# An antibody Fv against a bacterial DUF736 family protein

The target, a DUF736 family protein from bacteria: MTTENQPATKRPTHRVSFSRIVGKKEDGSDKLGAAREIGAVWARNGDKKGGVIKFDHIPVELTRHEGVLFLLPVE

The starting antibody Fv: VH: EVQLQQSGPELEKPGASVKISCMASGYTFTDHYMNWVKQSNGKSLEWIGNIYPEYGVVRYNQKFKDKATLTVDKSSSTAYMQLKSLTSEDSAVYYCARSAGIVSKKNLKDYWGQGTSVTVSS VL: DIVMTQSPATLSVTPGDRVSLSCRASQSVKYYFHWYQQKSHESPRLLIKYDKKVGIPSRFSGSGSGSDFTLSINSVEPEDVGVYYCQNSKGNTKTFGSGTKLEIK

Residues are numbered sequentially along each chain, not by an antibody scheme, and those of the Fv are labelled heavy or light. All structures and all shifts in binding described here came from computation, not experiment.

The site spanned several strands and loops of the target. Heavy Y33, Y52, Y55 and V57 covered a nonpolar patch formed by target F70, L72 and P73. Next to it, the target's C-terminal E75 accepted hydrogen bonds from heavy N35 and S99 and formed a salt bridge with light K94. CDR-H2 ran alongside target A34 and A35, with heavy R59 reaching target E37, while light Y31 lay against target K10, R11 and P12.

## The nonpolar patch and its surroundings

Round 1 combined heavy N50A with heavy Y55I, and the variant was predicted to bind worse than the starting design. Heavy Y55 had spanned target F70 and L72, whereas isoleucine reached only F70. The alanine gave up the marginal contact between heavy N50 and target E75, and the salt bridge from heavy R59 to target E37 also disappeared. Thinner coverage of the patch was a plausible cause, although the changes were not tested separately. The starting design remained the template, the design on which the next changes were made.

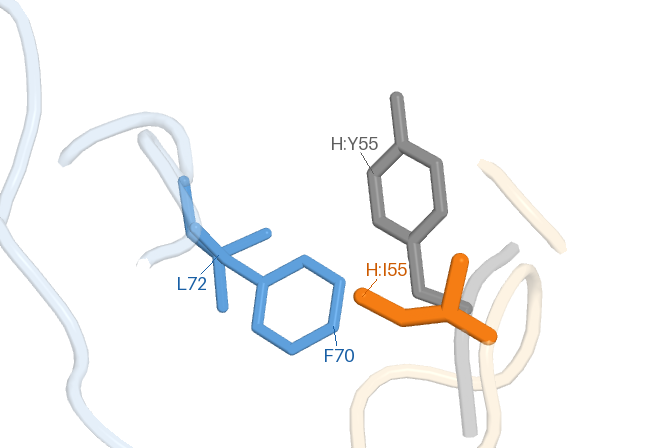
Heavy Y55I beside target F70 and L72, with the old side chain in gray, the new one in orange and target residues in blue. In every panel, a dashed line is a polar contact in that particular model; the description keeps to bonds found in a majority of the models.

In round 2, heavy V103R and light D51G gave a design predicted to bind better. Neither position touched the target consistently, before or after. Nearby, light Y50 took over from light K49 in hydrogen bonding to the backbone of target E75, and light Y31 lost contact with target K10. These small rearrangements did not clearly explain the gain. Both changes entered the template.

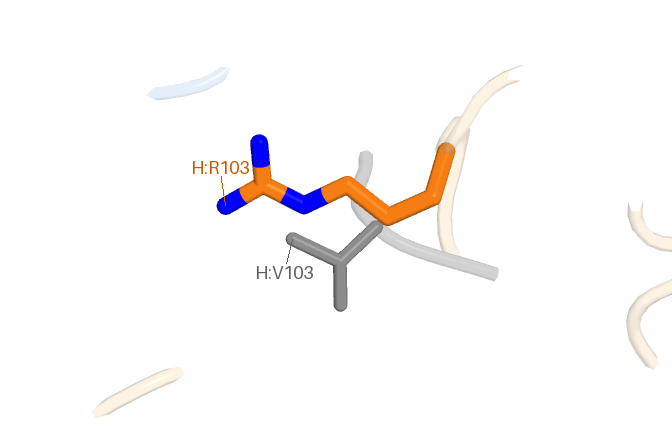
Heavy V103R, with no target residue near enough to be drawn.

Round 3 introduced heavy Y33T, N35R and R59L, and predicted binding became far worse. In the template, heavy Y33 had rested on target L72, P73 and E75 and hydrogen bonded to the P73 backbone. Heavy N35 had bonded to target E75, and heavy R59 had touched target A35 and paired with E37. The variant could not be placed reliably on the target, so its contacts were unknown. Disturbing all these interactions together may have left too little to locate the Fv.

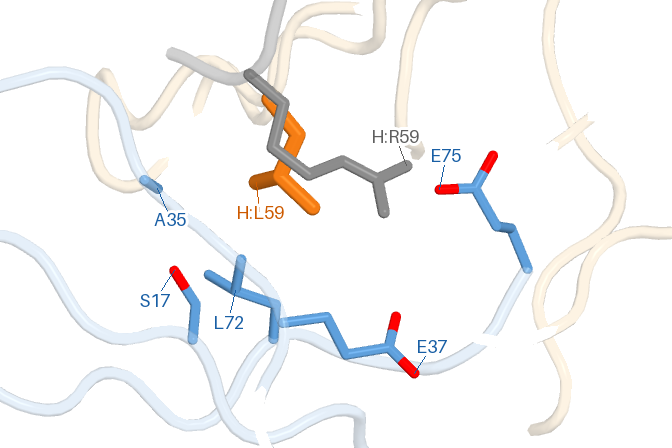
Heavy R59L, shown with target S17, A35, E37, L72 and E75.

With heavy Y52D and R59L, the round 4 variant was predicted to bind far worse than the template. No dependable model of the complex emerged. The ring of heavy Y52 had covered target L72 and P73, where a short, charged aspartate would probably be costly to bury. Leucine, for its part, could not reproduce the ion pair between heavy R59 and target E37.

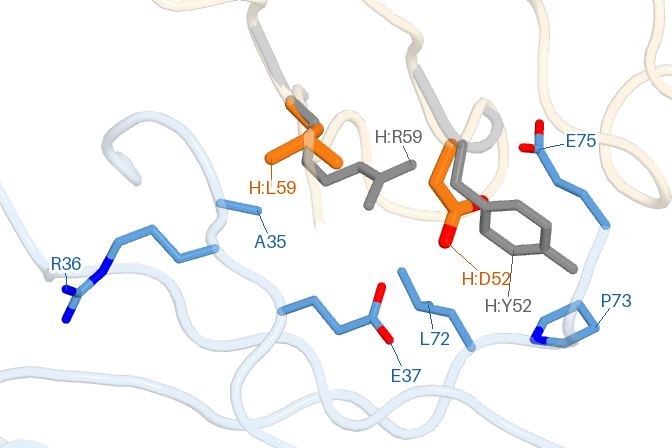
Heavy Y52D and R59L laid onto the template's pose, near target A35, E37, L72 and P73.

Round 5 brought together heavy Y52E, light Y50L and light N92D, with far worse predicted binding. Its orientation on the target was uncertain, leaving only the old contacts as evidence. Glutamate put a charge where heavy Y52 had met target L72 and P73. Leucine removed the light Y50 ring that had lain against target R11 and E75, along with its hydroxyl. Light N92 had bonded to the backbone of target E37, and the effect of replacing it could not be separated from the loss of the tyrosines.

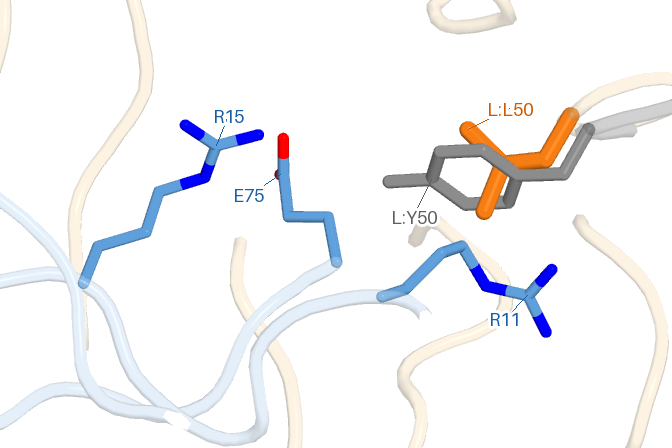
Light Y50L overlaid on the template's pose, with target R11, R15 and E75.

## The target's C-terminal glutamate and the adjoining strand

The round 6 changes, heavy S99T and light N92K, made predicted binding worse. Threonine kept the serine's hydrogen bond to target E75 but not its close packing, and lysine lost the hold that light N92 had on target E37. The Fv shifted, so that heavy V58 lost its backbone hydrogen bond with target A35 and heavy Y60 left target A34. Heavy I102 replaced light Y50 against target R11. Placing a lysine near a glutamate had not been enough to create a salt bridge.

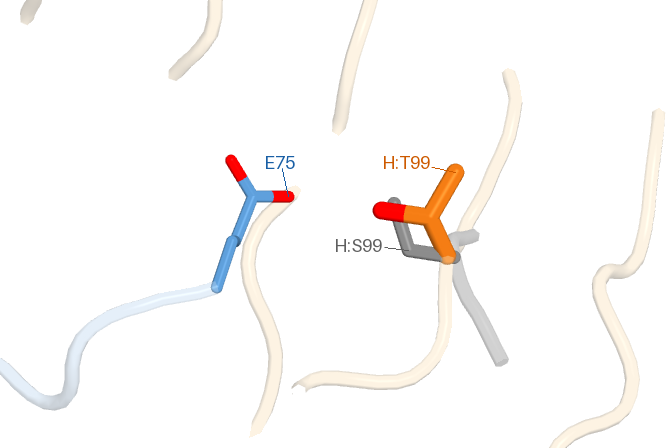
Heavy S99T beside target E75, with the template laid onto the new pose.

Heavy Y33H, light S89R and light N92K followed in round 7, and this Fv was predicted to bind worse. Histidine still touched target L72 and E75 but lost the tyrosine's packing and hydrogen bond at P73. Light S89 had only grazed target R15. The arginine formed a salt bridge with target E75, but light K94 lost its own, so one ion pair simply replaced another. Light K92 again found no steady partner, and the Fv again shifted away from its contacts with target A34 and A35.

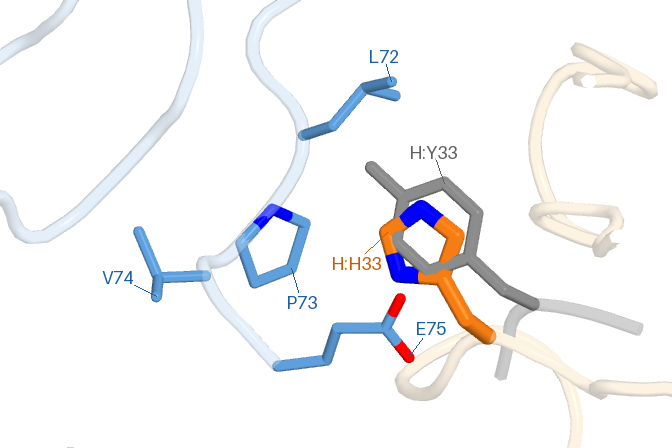
Heavy Y33H with target L72, P73, V74 and E75.

Round 8 paired heavy V57F with light S89N and yielded a variant predicted to bind far worse. Heavy V57 had fitted against target F70 and L72, while light S89 had made little contact. The variant had no trustworthy bound structure. One possibility was that phenylalanine, although suitably nonpolar, was too large for a patch already shared with heavy Y52 and Y55.

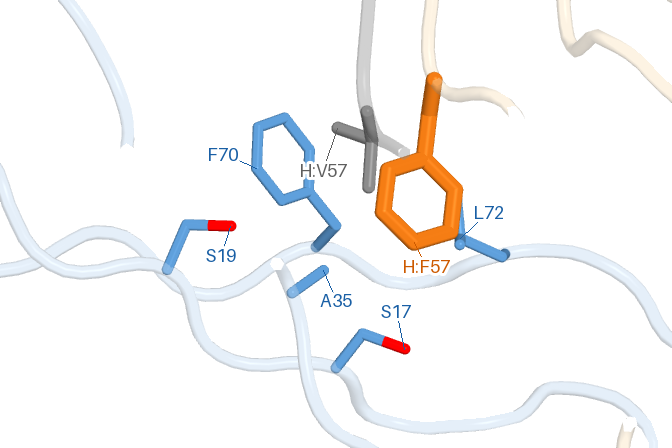
Heavy V57F among target S17, S19, A35, F70 and L72.

After heavy Y52V and light Y32E in round 9, predicted binding was worse. Valine retained the contact with target L72 but not P73, and heavy Y55 and V57 both lost touch with L72. Light Y32 had merely brushed target P12 and R15, whereas glutamate formed a salt bridge with R15. The new ion pair apparently did not repay the lost packing, which suggested that heavy Y52 also helped to seat its neighbors.

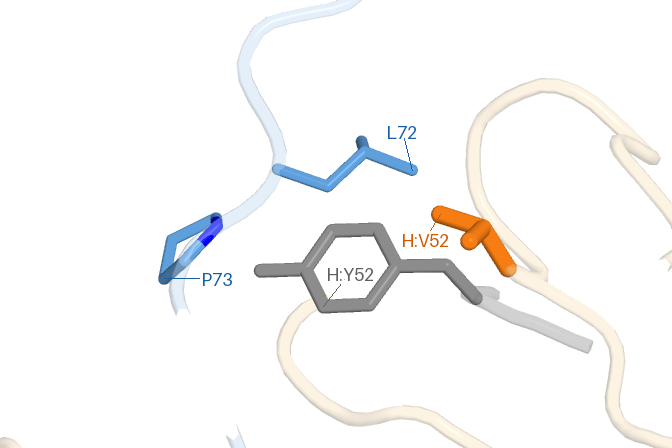
Heavy Y52V next to target L72 and P73.

## The target's basic loop

In round 10, the design carrying heavy N35P, light Y31K and light Y50D was predicted to bind far worse. No reliable placement was found for it. Proline could not supply the hydrogen bond from heavy N35 to target E75. Both light-chain tyrosines had leaned on target R11, with light Y31 also meeting target P12 and light Y50 meeting target E75. Aromatic rings can cover arginine and proline in a way that the charged replacements probably could not.

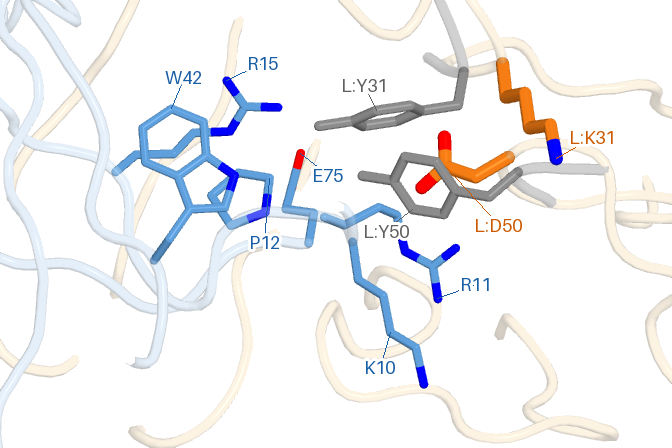
Light Y31K and Y50D placed on the template's pose, near target K10, R11, P12, R15 and E75.

Round 11 tested light Y31R with light N92D, and the prediction was for worse binding. Arginine gained packing and a backbone hydrogen bond at target K10, but it gave up the tyrosine's contact with target P12 and brought a positive charge close to target R11. Aspartate preserved the asparagine's bond to the backbone of target E37, near that residue's negative charge. Either repulsion, or the lost ring, could have contributed.

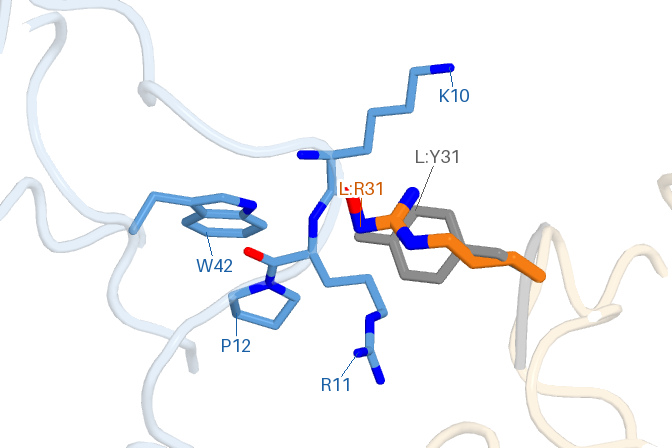
Light Y31R with target K10, R11, P12 and W42.

Heavy Y55F and light Y50W, in round 12, left predicted binding about the same. Phenylalanine covered target F70 and L72 as tyrosine had, suggesting that the ring mattered more than the hydroxyl. Tryptophan kept the contact with target R11 and the hydrogen bond to the E75 backbone, while trading packing on target E75 for P12. Light Y31 also regained target K10. Neither change was carried forward.

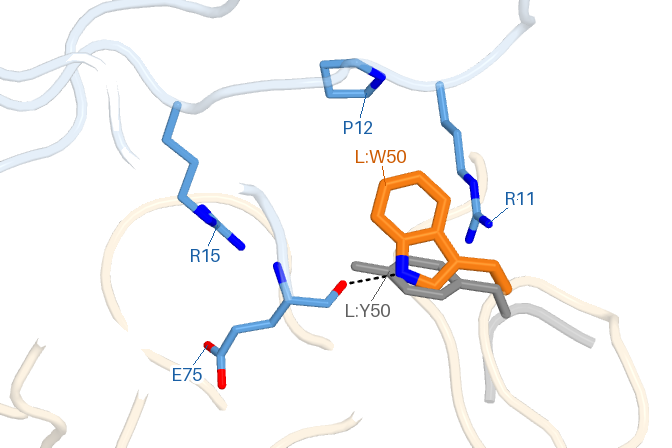
Light Y50W beside target R11, P12, R15 and E75.

## The CDR-H2 edge and the CDR3 loops

Round 13 made the changes heavy R59P and light S89Q, and the result was predicted to bind far worse. Proline lost the arginine's contacts with target A35 and E37. The Fv moved, and the flanking heavy V58 and Y60 let go of target A35 and A34. Because proline restricts the backbone and lacks an amide hydrogen, it may have distorted this stretch of CDR-H2. Light Q89 reached the backbone of target E75 with a hydrogen bond that serine had not made, evidently without compensating.

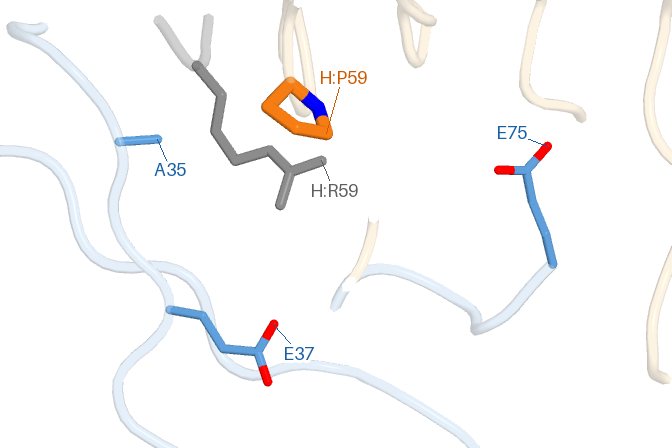
Heavy R59P with target A35, E37 and E75.

Round 14 combined heavy G101L, heavy I102A and light K53R in a design predicted to bind better. Leucine lay against target P73, where glycine had made no lasting contact. Heavy I102 had touched target V74 and E75; the smaller alanine stayed on V74 and formed a main-chain hydrogen bond with it. Heavy R103 now reached target T13, while light position 53 remained out of contact. A closer fit of CDR-H3 was the likely explanation, though no single change could be credited. All three joined the template.

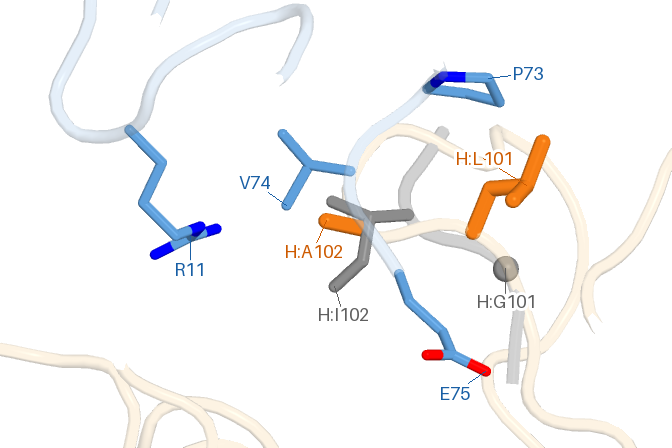
Heavy G101L and I102A near target R11, P73, V74 and E75.

With heavy G56D and light N92D in round 15, the Fv was predicted to bind better than that new template. Heavy D56 formed a salt bridge with target K25, which glycine had not engaged. Light D92 kept the asparagine's packing on target R36 and E37 and its bond to the E37 backbone, despite the neighboring negative charge. Heavy R59 lost its salt bridge to target E37. The new ion pair may have outweighed these costs, but whether light N92D helped or was merely tolerated remained open. Both changes were kept.

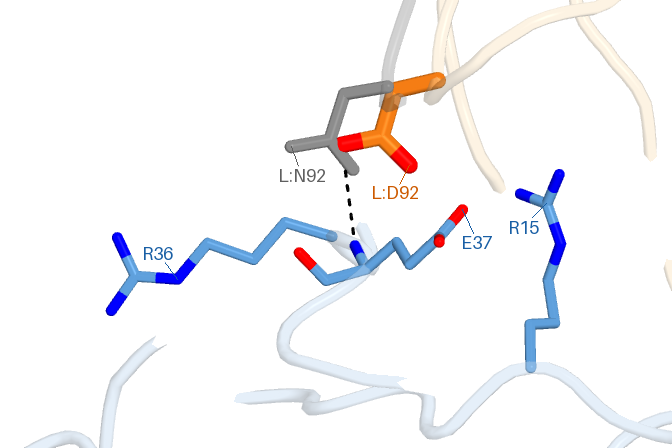
Light N92D alongside target R15, R36 and E37.

Heavy N35L, heavy Y52Q and light K94T made up round 16, and predicted binding was far worse. Target E75 lost both its hydrogen bond from heavy N35 and its salt bridge with light K94. Glutamine only skimmed target L72, where tyrosine had covered L72 and P73, and heavy L101 also came away from target P73. Heavy R103 gained a bond to the backbone of target R11, seemingly too little to offset losses at both the glutamate and the patch.

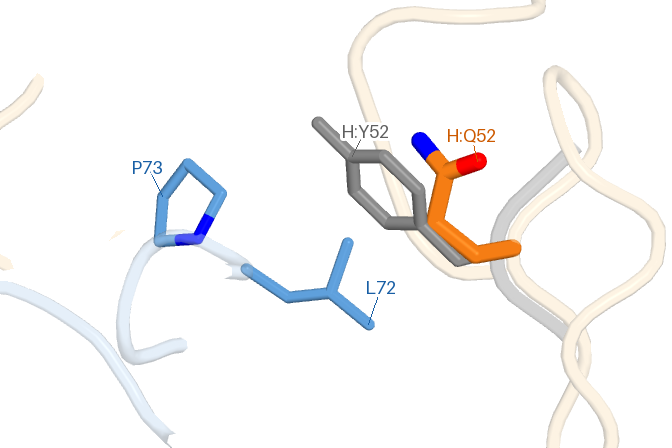
Heavy Y52Q beside target L72 and P73.

In round 17, heavy R59K, L101I and A102V produced a variant predicted to bind worse. Lysine kept the contact with target A35, escaped the arginine's close approach to target R15 and hydrogen bonded to target S17. Isoleucine still touched target P73 and added E75. Valine retained the main-chain bond with target V74, but its packing moved from V74 to E75. The contacts offered no clear reason for the decline, and the template was unchanged.

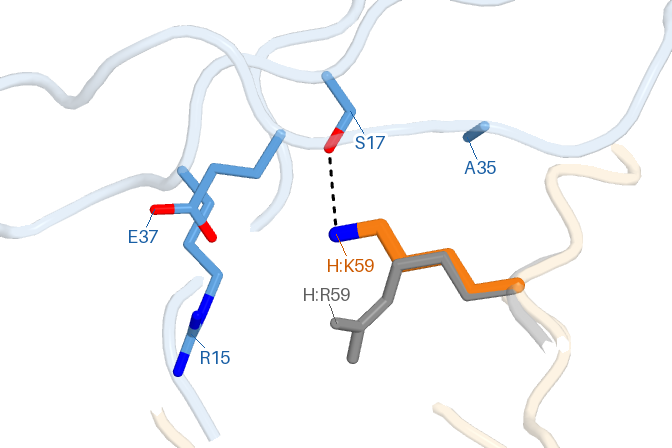
Heavy R59K among target R15, S17, A35 and E37.

## The interface as a whole

The best design was the template from round 15: VH: EVQLQQSGPELEKPGASVKISCMASGYTFTDHYMNWVKQSNGKSLEWIGNIYPEYDVVRYNQKFKDKATLTVDKSSSTAYMQLKSLTSEDSAVYYCARSALARSKKNLKDYWGQGTSVTVSS VL: DIVMTQSPATLSVTPGDRVSLSCRASQSVKYYFHWYQQKSHESPRLLIKYGKRVGIPSRFSGSGSGSDFTLSINSVEPEDVGVYYCQNSKGDTKTFGSGTKLEIK

It carried heavy G56D, G101L, I102A and V103R, together with light D51G, K53R and N92D. It was predicted to bind far better than the starting Fv, with moderate confidence in the modelled interface.

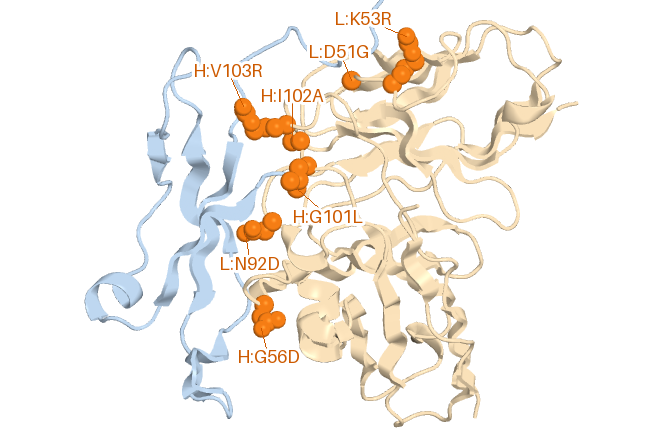
The whole final complex, with the target in pale blue, the Fv in pale orange and side chains that differ from the start as orange spheres.

The predictions favored broad coverage of target F70, L72 and P73, supplied by tyrosines at heavy 33 and 52, an aromatic ring at heavy 55 and a compact valine at heavy 57. Target E75 was best served by a hydrogen bond donor at heavy 35 and a positive charge at light 94, and the loop around target R11 by aromatic residues at light 31 and 50. Predicted gains accompanied a leucine at heavy 101, a small residue at heavy 102 whose backbone met target V74, and an acid at heavy 56 facing target K25, each introduced alongside other changes.

The predictions disfavored designs that put charged or smaller side chains at heavy 52, lysine at light 92, basic residues at light 31, or proline at heavy 35 or 59. They also disfavored those that pulled heavy V58 and Y60 away from target A35 and A34. A new salt bridge accompanied better predicted binding only when the existing packing and the partners of target E75 stayed in place.